Scientist: The target is a calcium-binding protein from Chloroflexota, or possibly one domain of it: MKPIPEDKAREERIGEITADANDIEEIMMGWFAYLDDSIVFPFEAECIEQEQISPLRKGEKVTALELLSEEDSRNDFFVLIEWSGRKMGVPLAQLKPLKVSKETKQAIEDWQYWKARGYEF

The starting minibinder is: DDVMRLVHGDVLVAMRGLGPDDKRRALFIFRDFYKEVKRRLRERDGRGDPDAVLRAAARAAAARSAAREGVFAFLALVEAIRERMRRR

Modelled complex:
């Protein structure tokens, strides 16, 4: 997986998110706090990328309901969604938020950037 | 807000005291705890007793967690956080 180009503003925020972190667990706790503080639920979203663990296809619309605490095995973040009257967990990174605050949009995009950069720990 | 900043910092310090396997397992409990503290503070518009909020949030997070091996370390952490808050 090749990293996308660096974005200075996102790297600065990520530096703050991961400040004082000594390992992947502490990094992911910092990310959790940032995402949980910055994302306002519920929000409408559109799937922008298919993932093997998720049944969503590109273009599908869902309502994101909450950030899930559990996703340890993959160092990823899942959100609880409502889709066709059913609830399930899907990766946050596959969702594009629709008509959300600047803070919510920035947080989700910062996480998508992190995943796309391919940082390894 | 000030409480949440302290909670996050204290969680990181406590995580450093755990071995790698315990740390991974406890991570979920800490995340639930973080969410519970925030929810309970917001329900009371930030006016709740921090000690009572921390105690209730810890009980809720522990009850929902499947990470049984991390519960002891988590409970020890919560007591340390509560003591620090009482000194304020």
């Amino acid at each position: 997986m090749k990293p996308i180009p660096e974005d200075k503003a996102r790297e600065e925020r990520i530096g703050e998110i991961t400040a004082d972190a000594n390992d992947i667990e502490e990094i992911m706790m910092g990310w959790f706090a940032y995402l949980d503080d910055s994302i306002v639920f519920p929000f409408e979203a559109e799937c922008i990328e298919q993932e093997q663990i998720s049944p969503l296809r590109k273009g599908e619309k869902v309502t994101a309901l909450e950030l899930l605490s559990e996703e340890d095995s993959r160092n990823d973040f899942f959100v609880l969604i409502e889709w066709s009257g059913r609830k399930m967990g899907v990766p946050l990174a596959q969702l594009k938020p629709l008509k959300v605050s600047k803070e919510t949009k920035q947080a989700i995009e910062d996480w998508q950037y992190w995943k796309a950069r391919g940082y390894e720990f | 807000d000030d409480v949440m900043r302290l909670v996050h910092g204290d969680v990181l310090v406590a995580m450093r005291g755990l071995g790698p396997d315990d740390k991974r397992r406890a991570l979920f409990i800490f995340r639930d705890f973080y969410k519970e503290v925030k929810r309970r503070l917001r329900e009371r518009d930030g006016r709740g007793d921090p000690d009572a909020v921390l105690r209730a949030a810890a009980r809720a997070a522990a009850a929902r967690s499947a990470a049984r091996e991390g519960v002891f370390a988590f409970l020890a952490l919560v007591e340390a956080i509560r003591e620090r808050m009482r000194r304020r």

All structures and outcomes here are computed predictions, plausible but untested by experiment.

What does M15R do in the binder's first helix?

Colleague: M15 rests against target E25 and M29. Predicted binding is sharply reduced, and no reliable complex emerges. Despite the acidic neighbourhood, arginine may be too large for this spot.

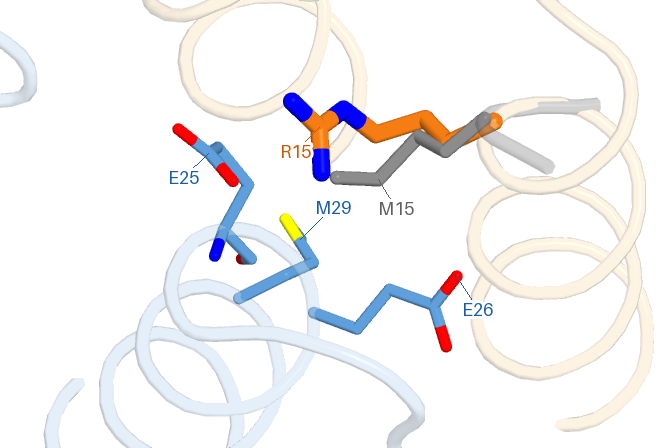
M15R overlaid on the parent's pose near target E25, E26 and M29, with the old side chain gray, the new one orange and target residues blue. Here and below, any dashes link polar atoms that lie close in one sampled model; the text counts only contacts that most of the models share.

Scientist: What about V11W+Y34V?

Colleague: V11, in helix 1, touches target M29. Y34, in helix 2, covers target M29, F32, A33, D36 and D37, hydrogen-bonding to the last. The pair is predicted to be strongly deleterious. No dependable arrangement remains, possibly because valine cannot cover the tyrosine's patch, though tryptophan may contribute.

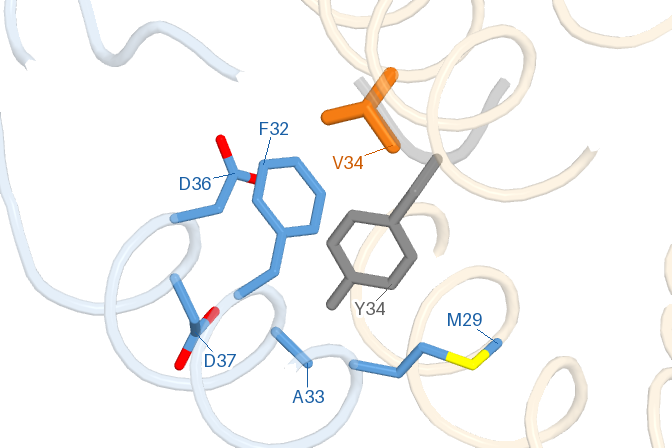
Y34V beside target M29, F32, A33, D36 and D37.

Scientist: And K23N+K38H, both in helix 2?

Colleague: K23 touches target E25 and forms salt bridges with D23 and E26, while K38 pairs with target D36 and D37. This step is predicted to weaken binding greatly. The binder's placement becomes uncertain, plausibly because two positive charges facing acidic patches are gone.

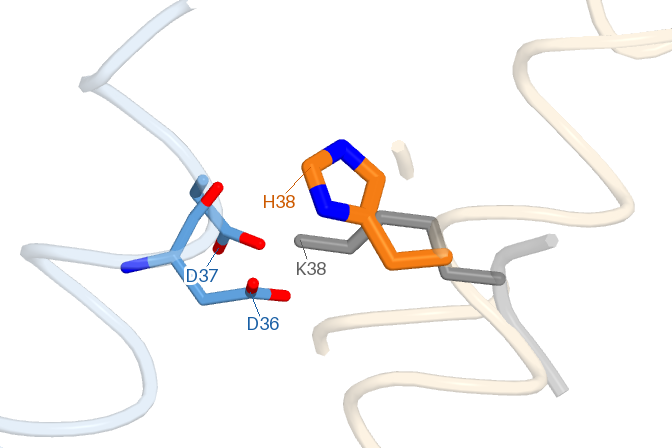
K38H with target D36 and D37.

Scientist: Suppose the combination is K23N+Y34K.

Colleague: K23 faces the acidic cluster around target E25, and Y34 the patch around target F32. Predicted binding is again much reduced, with no trustworthy complex. Net charge is preserved, which suggests that the position and shape of side chains matter beyond total charge.

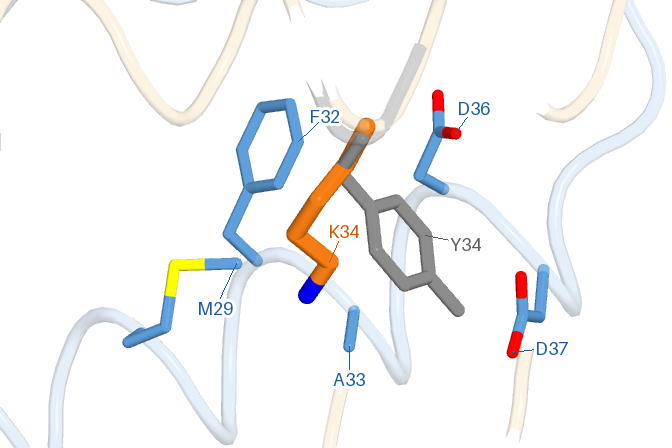
Y34K overlaid on the parent's pose near target M29, F32, A33, D36 and D37.

Scientist: How does K35W fare?

Colleague: From helix 2, K35 lies against target F32, forms a salt bridge with E66 and hydrogen-bonds to the L67 backbone. The replacement is predicted to be deleterious. Tryptophan only grazes target F32 and D36, and binder R31 loses its salt bridge to target E71. The ring apparently cannot make up for the lost polar contacts.

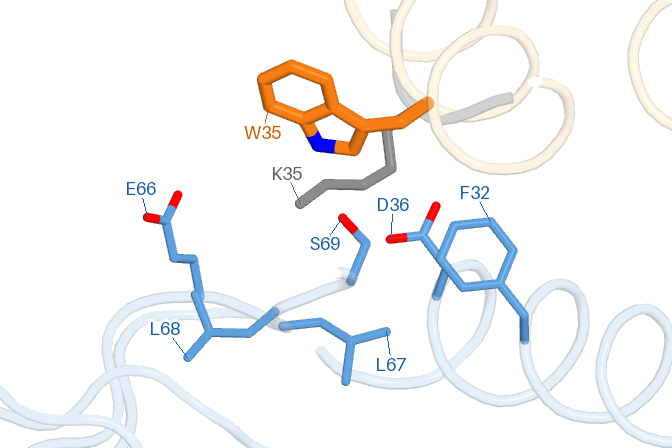
K35W among target F32, D36, E66 and L67.

Scientist: What happens with K23H+F28M?

Colleague: K23 pairs with target D23 and E26, and F28, also in helix 2, leans on target E70. Predicted binding is heavily reduced. There is no reliable pose to inspect; losing the lysine's charge is a reasonable suspect, but neither replacement is isolated.

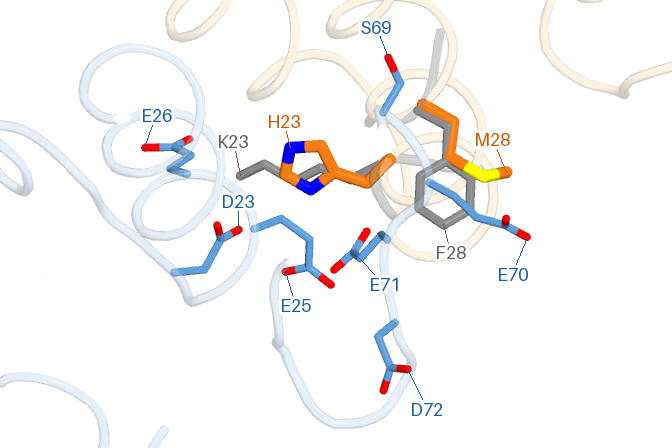
K23H+F28M with target D23, E25, E26 and the loop from S69 to D72.

Scientist: What about R31L, midway along helix 2?

Colleague: R31 hydrogen-bonds to the backbones of target M28 and S69, touches F32, S69 and F77, and pairs with E71. Predicted binding is improved, so this variant becomes the parent. Leucine sits against target M29, F32 and S69, and binder L27 and F28 both gain contact with target M28, although binder D32 loses its hydrogen bond to target S69. Closer nonpolar packing seems to outweigh the polar bonds given up.

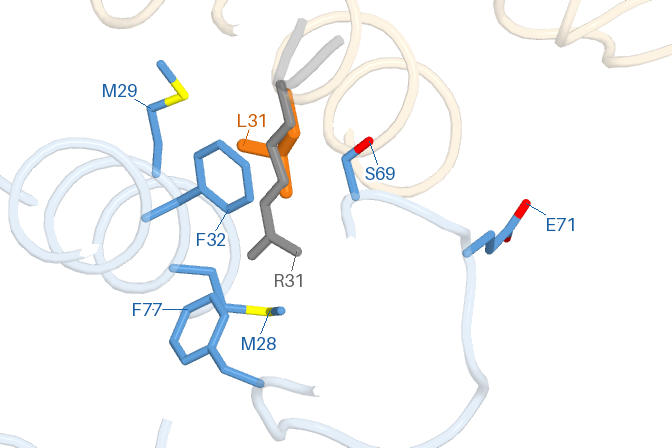
R31L among target M28, M29, F32, S69, E71 and F77.

Scientist: And L27A, one helical turn earlier?

Colleague: L27 contacts target E25, M28 and M29. The replacement is predicted to be neutral and is not kept. Alanine still reaches target E25 and M29, while binder L31 picks up target M28, perhaps compensating.

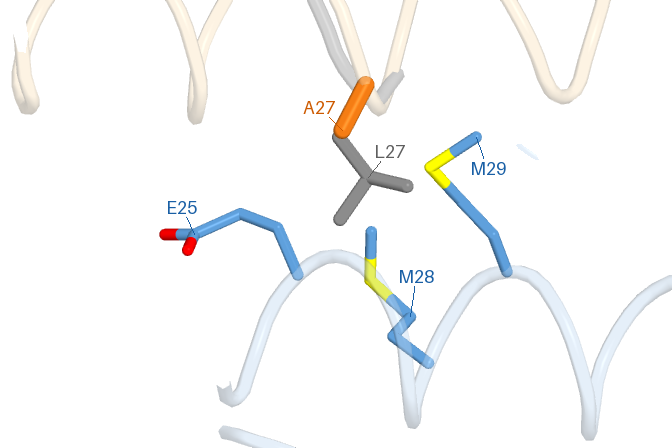
L27A facing target E25, M28 and M29.

Scientist: What does L12M do in helix 1?

Colleague: L12 lies against target E26 and M29. Predicted binding is essentially unchanged, so leucine stays. Methionine touches the same residues, as might be expected from a similarly sized nonpolar side chain.

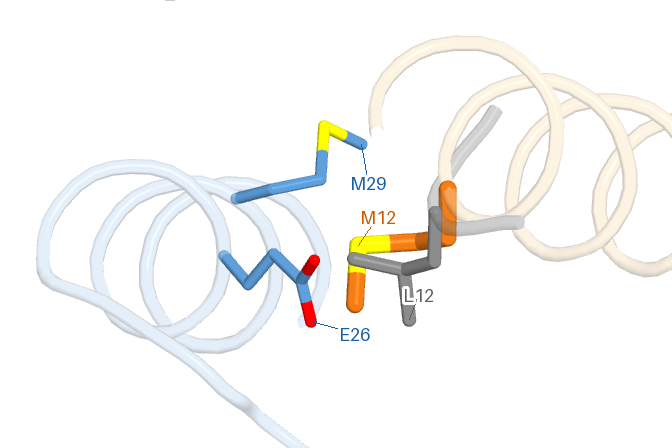
L12M next to target E26 and M29.

Scientist: How about R24K+Y34A?

Colleague: R24, in helix 2, forms a salt bridge with target E25 and hydrogen bonds with N75 and the D72 backbone. Y34 covers target M29, F32, A33 and D37. Together the replacements are predicted to weaken binding severely, leaving no credible complex. Lysine has fewer hydrogen-bonding options than arginine, and alanine lacks the ring; either could be responsible.

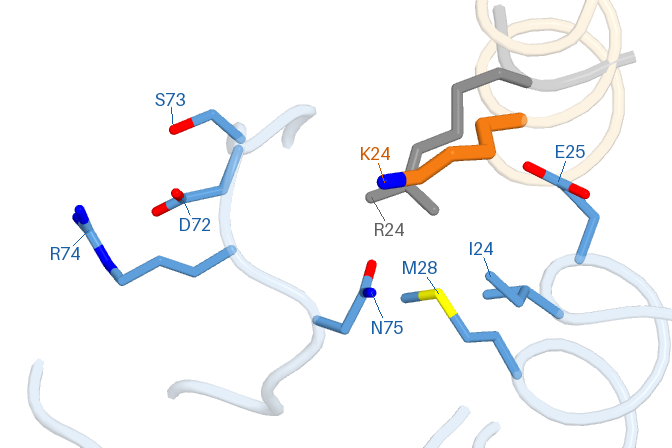
R24K overlaid on the parent's pose near target E25, D72 and N75.

Scientist: And Y34V by itself?

Colleague: This removes the same ring from target M29, F32 and A33, along with its hydrogen bond to D37. It is predicted to be highly deleterious, and the binder finds no convincing position. Valine is probably too short, and its branching near the backbone also suits helices poorly.

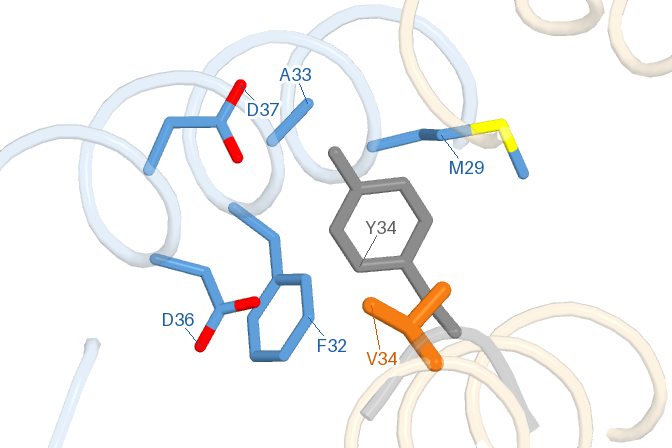
Y34V with target M29, F32, A33, D36 and D37.

Scientist: What comes of R16L+R25Y?

Colleague: R16, in helix 1, pairs with target E26 and hydrogen-bonds to the D20 backbone. R25, in helix 2, only brushes target E71. Predicted binding is greatly reduced, with no dependable pose. The richer contacts of R16 make it the likelier cause, though this step cannot separate the two.

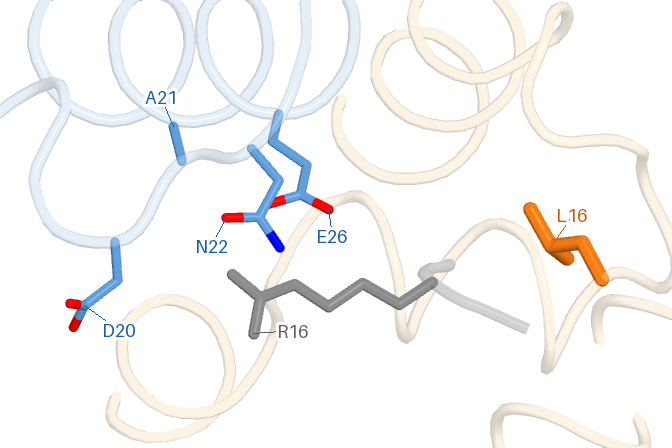
R16L overlaid on the parent's pose near target D20, A21, N22 and E26.

Scientist: What about Y34I?

Colleague: The parent's tyrosine stretches from target M29 across F32 and A33 to D37. Isoleucine is predicted to weaken binding, though less drastically than valine. It touches only target F32, and binder L31 loses target M29 and S69, so the ring may also help seat its neighbour.

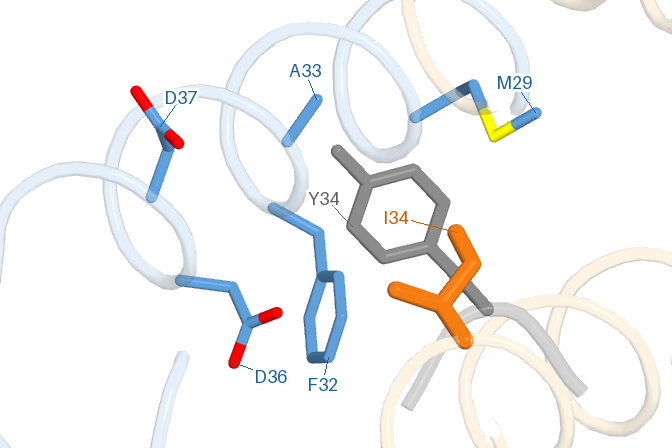
Y34I against target M29, F32, A33, D36 and D37.

Scientist: And H8R+M15A in helix 1?

Colleague: H8 touches target M29 and A33, and M15 touches target E25. The combination is predicted to be strongly deleterious. Without a reliable complex the cause is unclear, although arginine might fit poorly against that nonpolar patch.

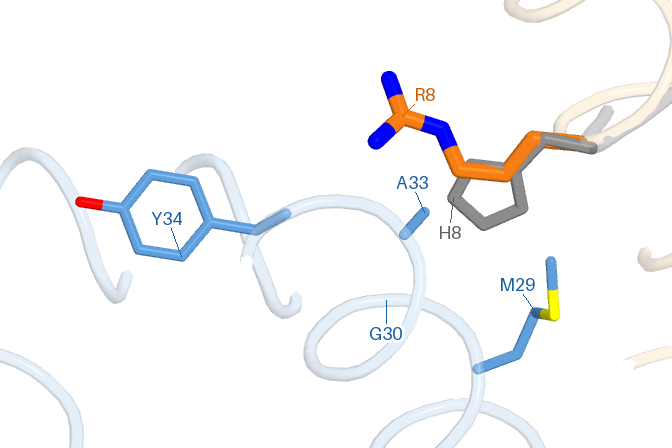
H8R near the target's M29, G30, A33 and Y34.

Scientist: How does V11Y+K38R compare?

Colleague: In this parent V11 makes no consistent contact, while K38 pairs with target D36 and D37. The step is predicted to be beneficial, and both replacements carry forward. Y11 reaches target E26 and M29, and R38 keeps both salt bridges while lying against the two aspartates. Either larger side chain could help by extending the interface.

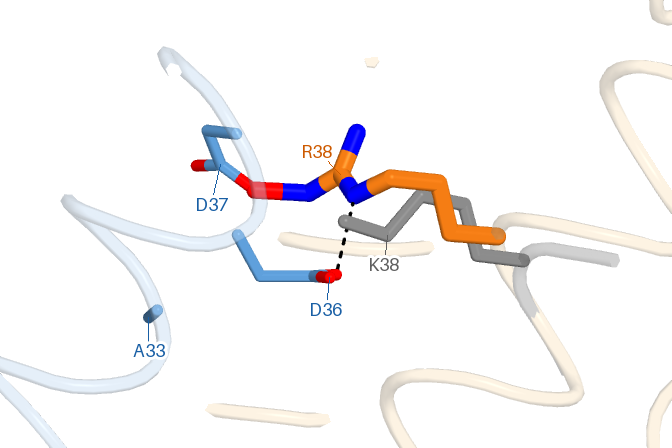
K38R beside target A33, D36 and D37.

Scientist: What follows from R16E+D32N?

Colleague: R16 engages target E26 and the D20 backbone, whereas binder D32, in helix 2, scarcely meets target S69. Predicted binding is reduced. N32 hydrogen-bonds to target S69, but E16 has no lasting contact. The acidic surface probably repels glutamate, at a cost the new bond does not cover.

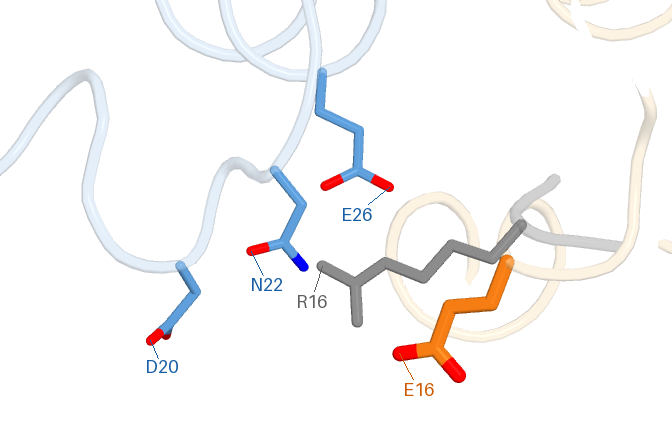
R16E with target D20, N22 and E26.

Scientist: And Y34L?

Colleague: Y34 now covers target M29, F32, A33 and D36 and hydrogen-bonds to D37. Leucine is predicted to be deleterious. It retains only target A33. Since leucine suits helices well, the missing broad ring is the likelier explanation.

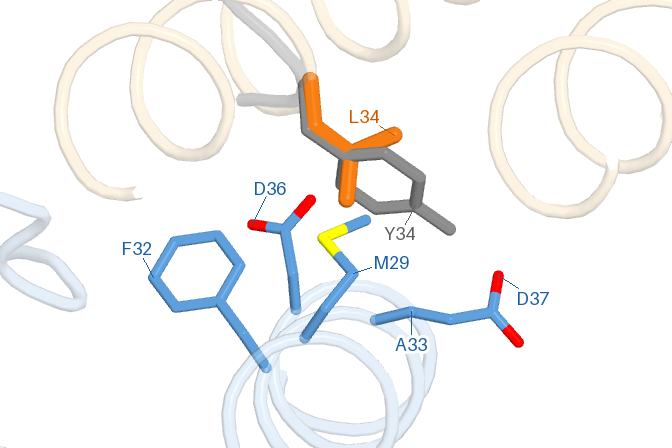
Y34L facing target M29, F32, A33, D36 and D37.

Scientist: What about M15S+F72R?

Colleague: Neither M15 nor F72, in helix 4, contacts the target consistently in this parent. The pair is predicted to strengthen binding greatly and becomes the new parent. S15 only skims target E26, and R72 makes no persistent contact. Binder K23 regains packing against target E26, while binder Y34 loses its hydrogen bond to target D37. These contacts do not explain so large a gain, and neither replacement can be credited alone.

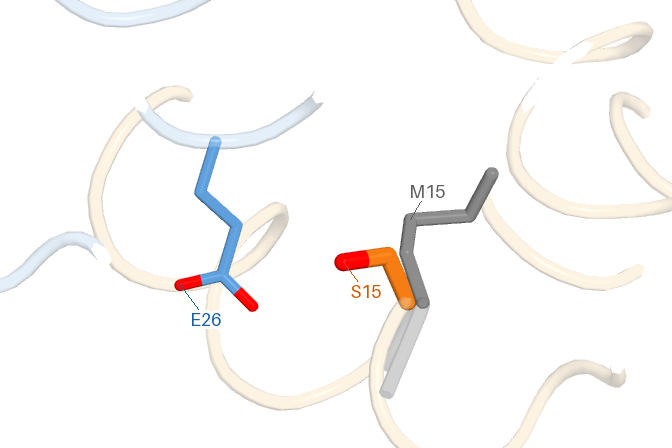
M15S near target E26.

Scientist: What does L27F do?

Colleague: L27 rests on target E25 and M28. Predicted binding is about unchanged, and the parent stays. Phenylalanine adds contact with target M29, but together with the alanine result this suggests a position tolerant of different nonpolar sizes.

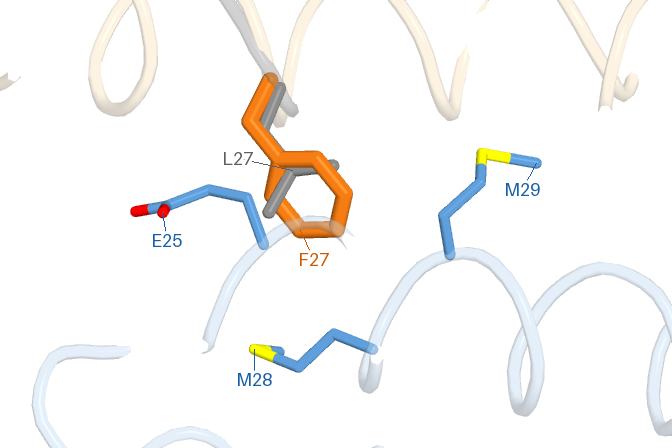
L27F alongside target E25, M28 and M29.

Scientist: Which design ranks highest overall?

Colleague: The one carrying V11Y+M15S+R31L+K38R+F72R, whose predicted binding is greatly improved over the start, with a confidently modelled interface: DDVMRLVHGDYLVASRGLGPDDKRRALFIFLDFYKEVRRRLRERDGRGDPDAVLRAAARAAAARSAAREGVRAFLALVEAIRERMRRR

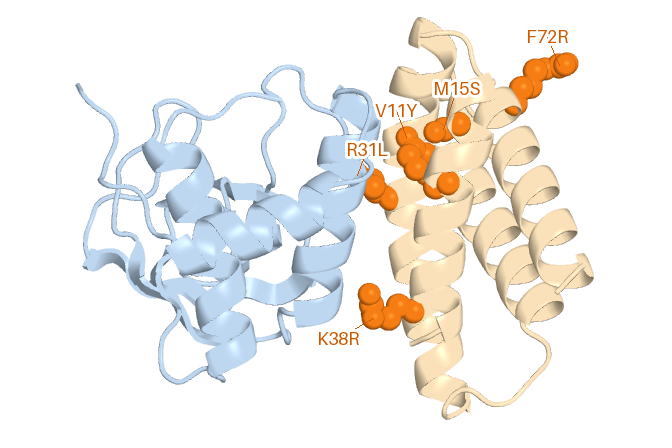
The final complex, with the target pale blue, the binder pale orange and side chains differing from the start as orange spheres.

Scientist: So what does this target want from a binder?

Colleague: The predictions favor a nonpolar centre bordered by positive charge. Over target M28, M29, F32 and A33, they prefer leucine to arginine at binder position 31, and tyrosine to valine, isoleucine or leucine at 34. That tyrosine's ring seems more important than its hydrogen bond, which the best design lacks. Binder H8, Y11, F28 and F30 complete this surface, while positions 12 and 27 tolerate the nonpolar alternatives tried.

Around the centre, the favored design sets basic side chains against target acids: R16 with E26, K23 with D23 and E26, R24 with E25, K35 with E66, and R38 with D36 and D37. Most evidence for these comes from paired replacements, as does the support for binder Y11, S15 and R72. The predictions argue against removing or reversing those border charges, putting arginine at 15 or tryptophan at 35, and giving up the ring at 34.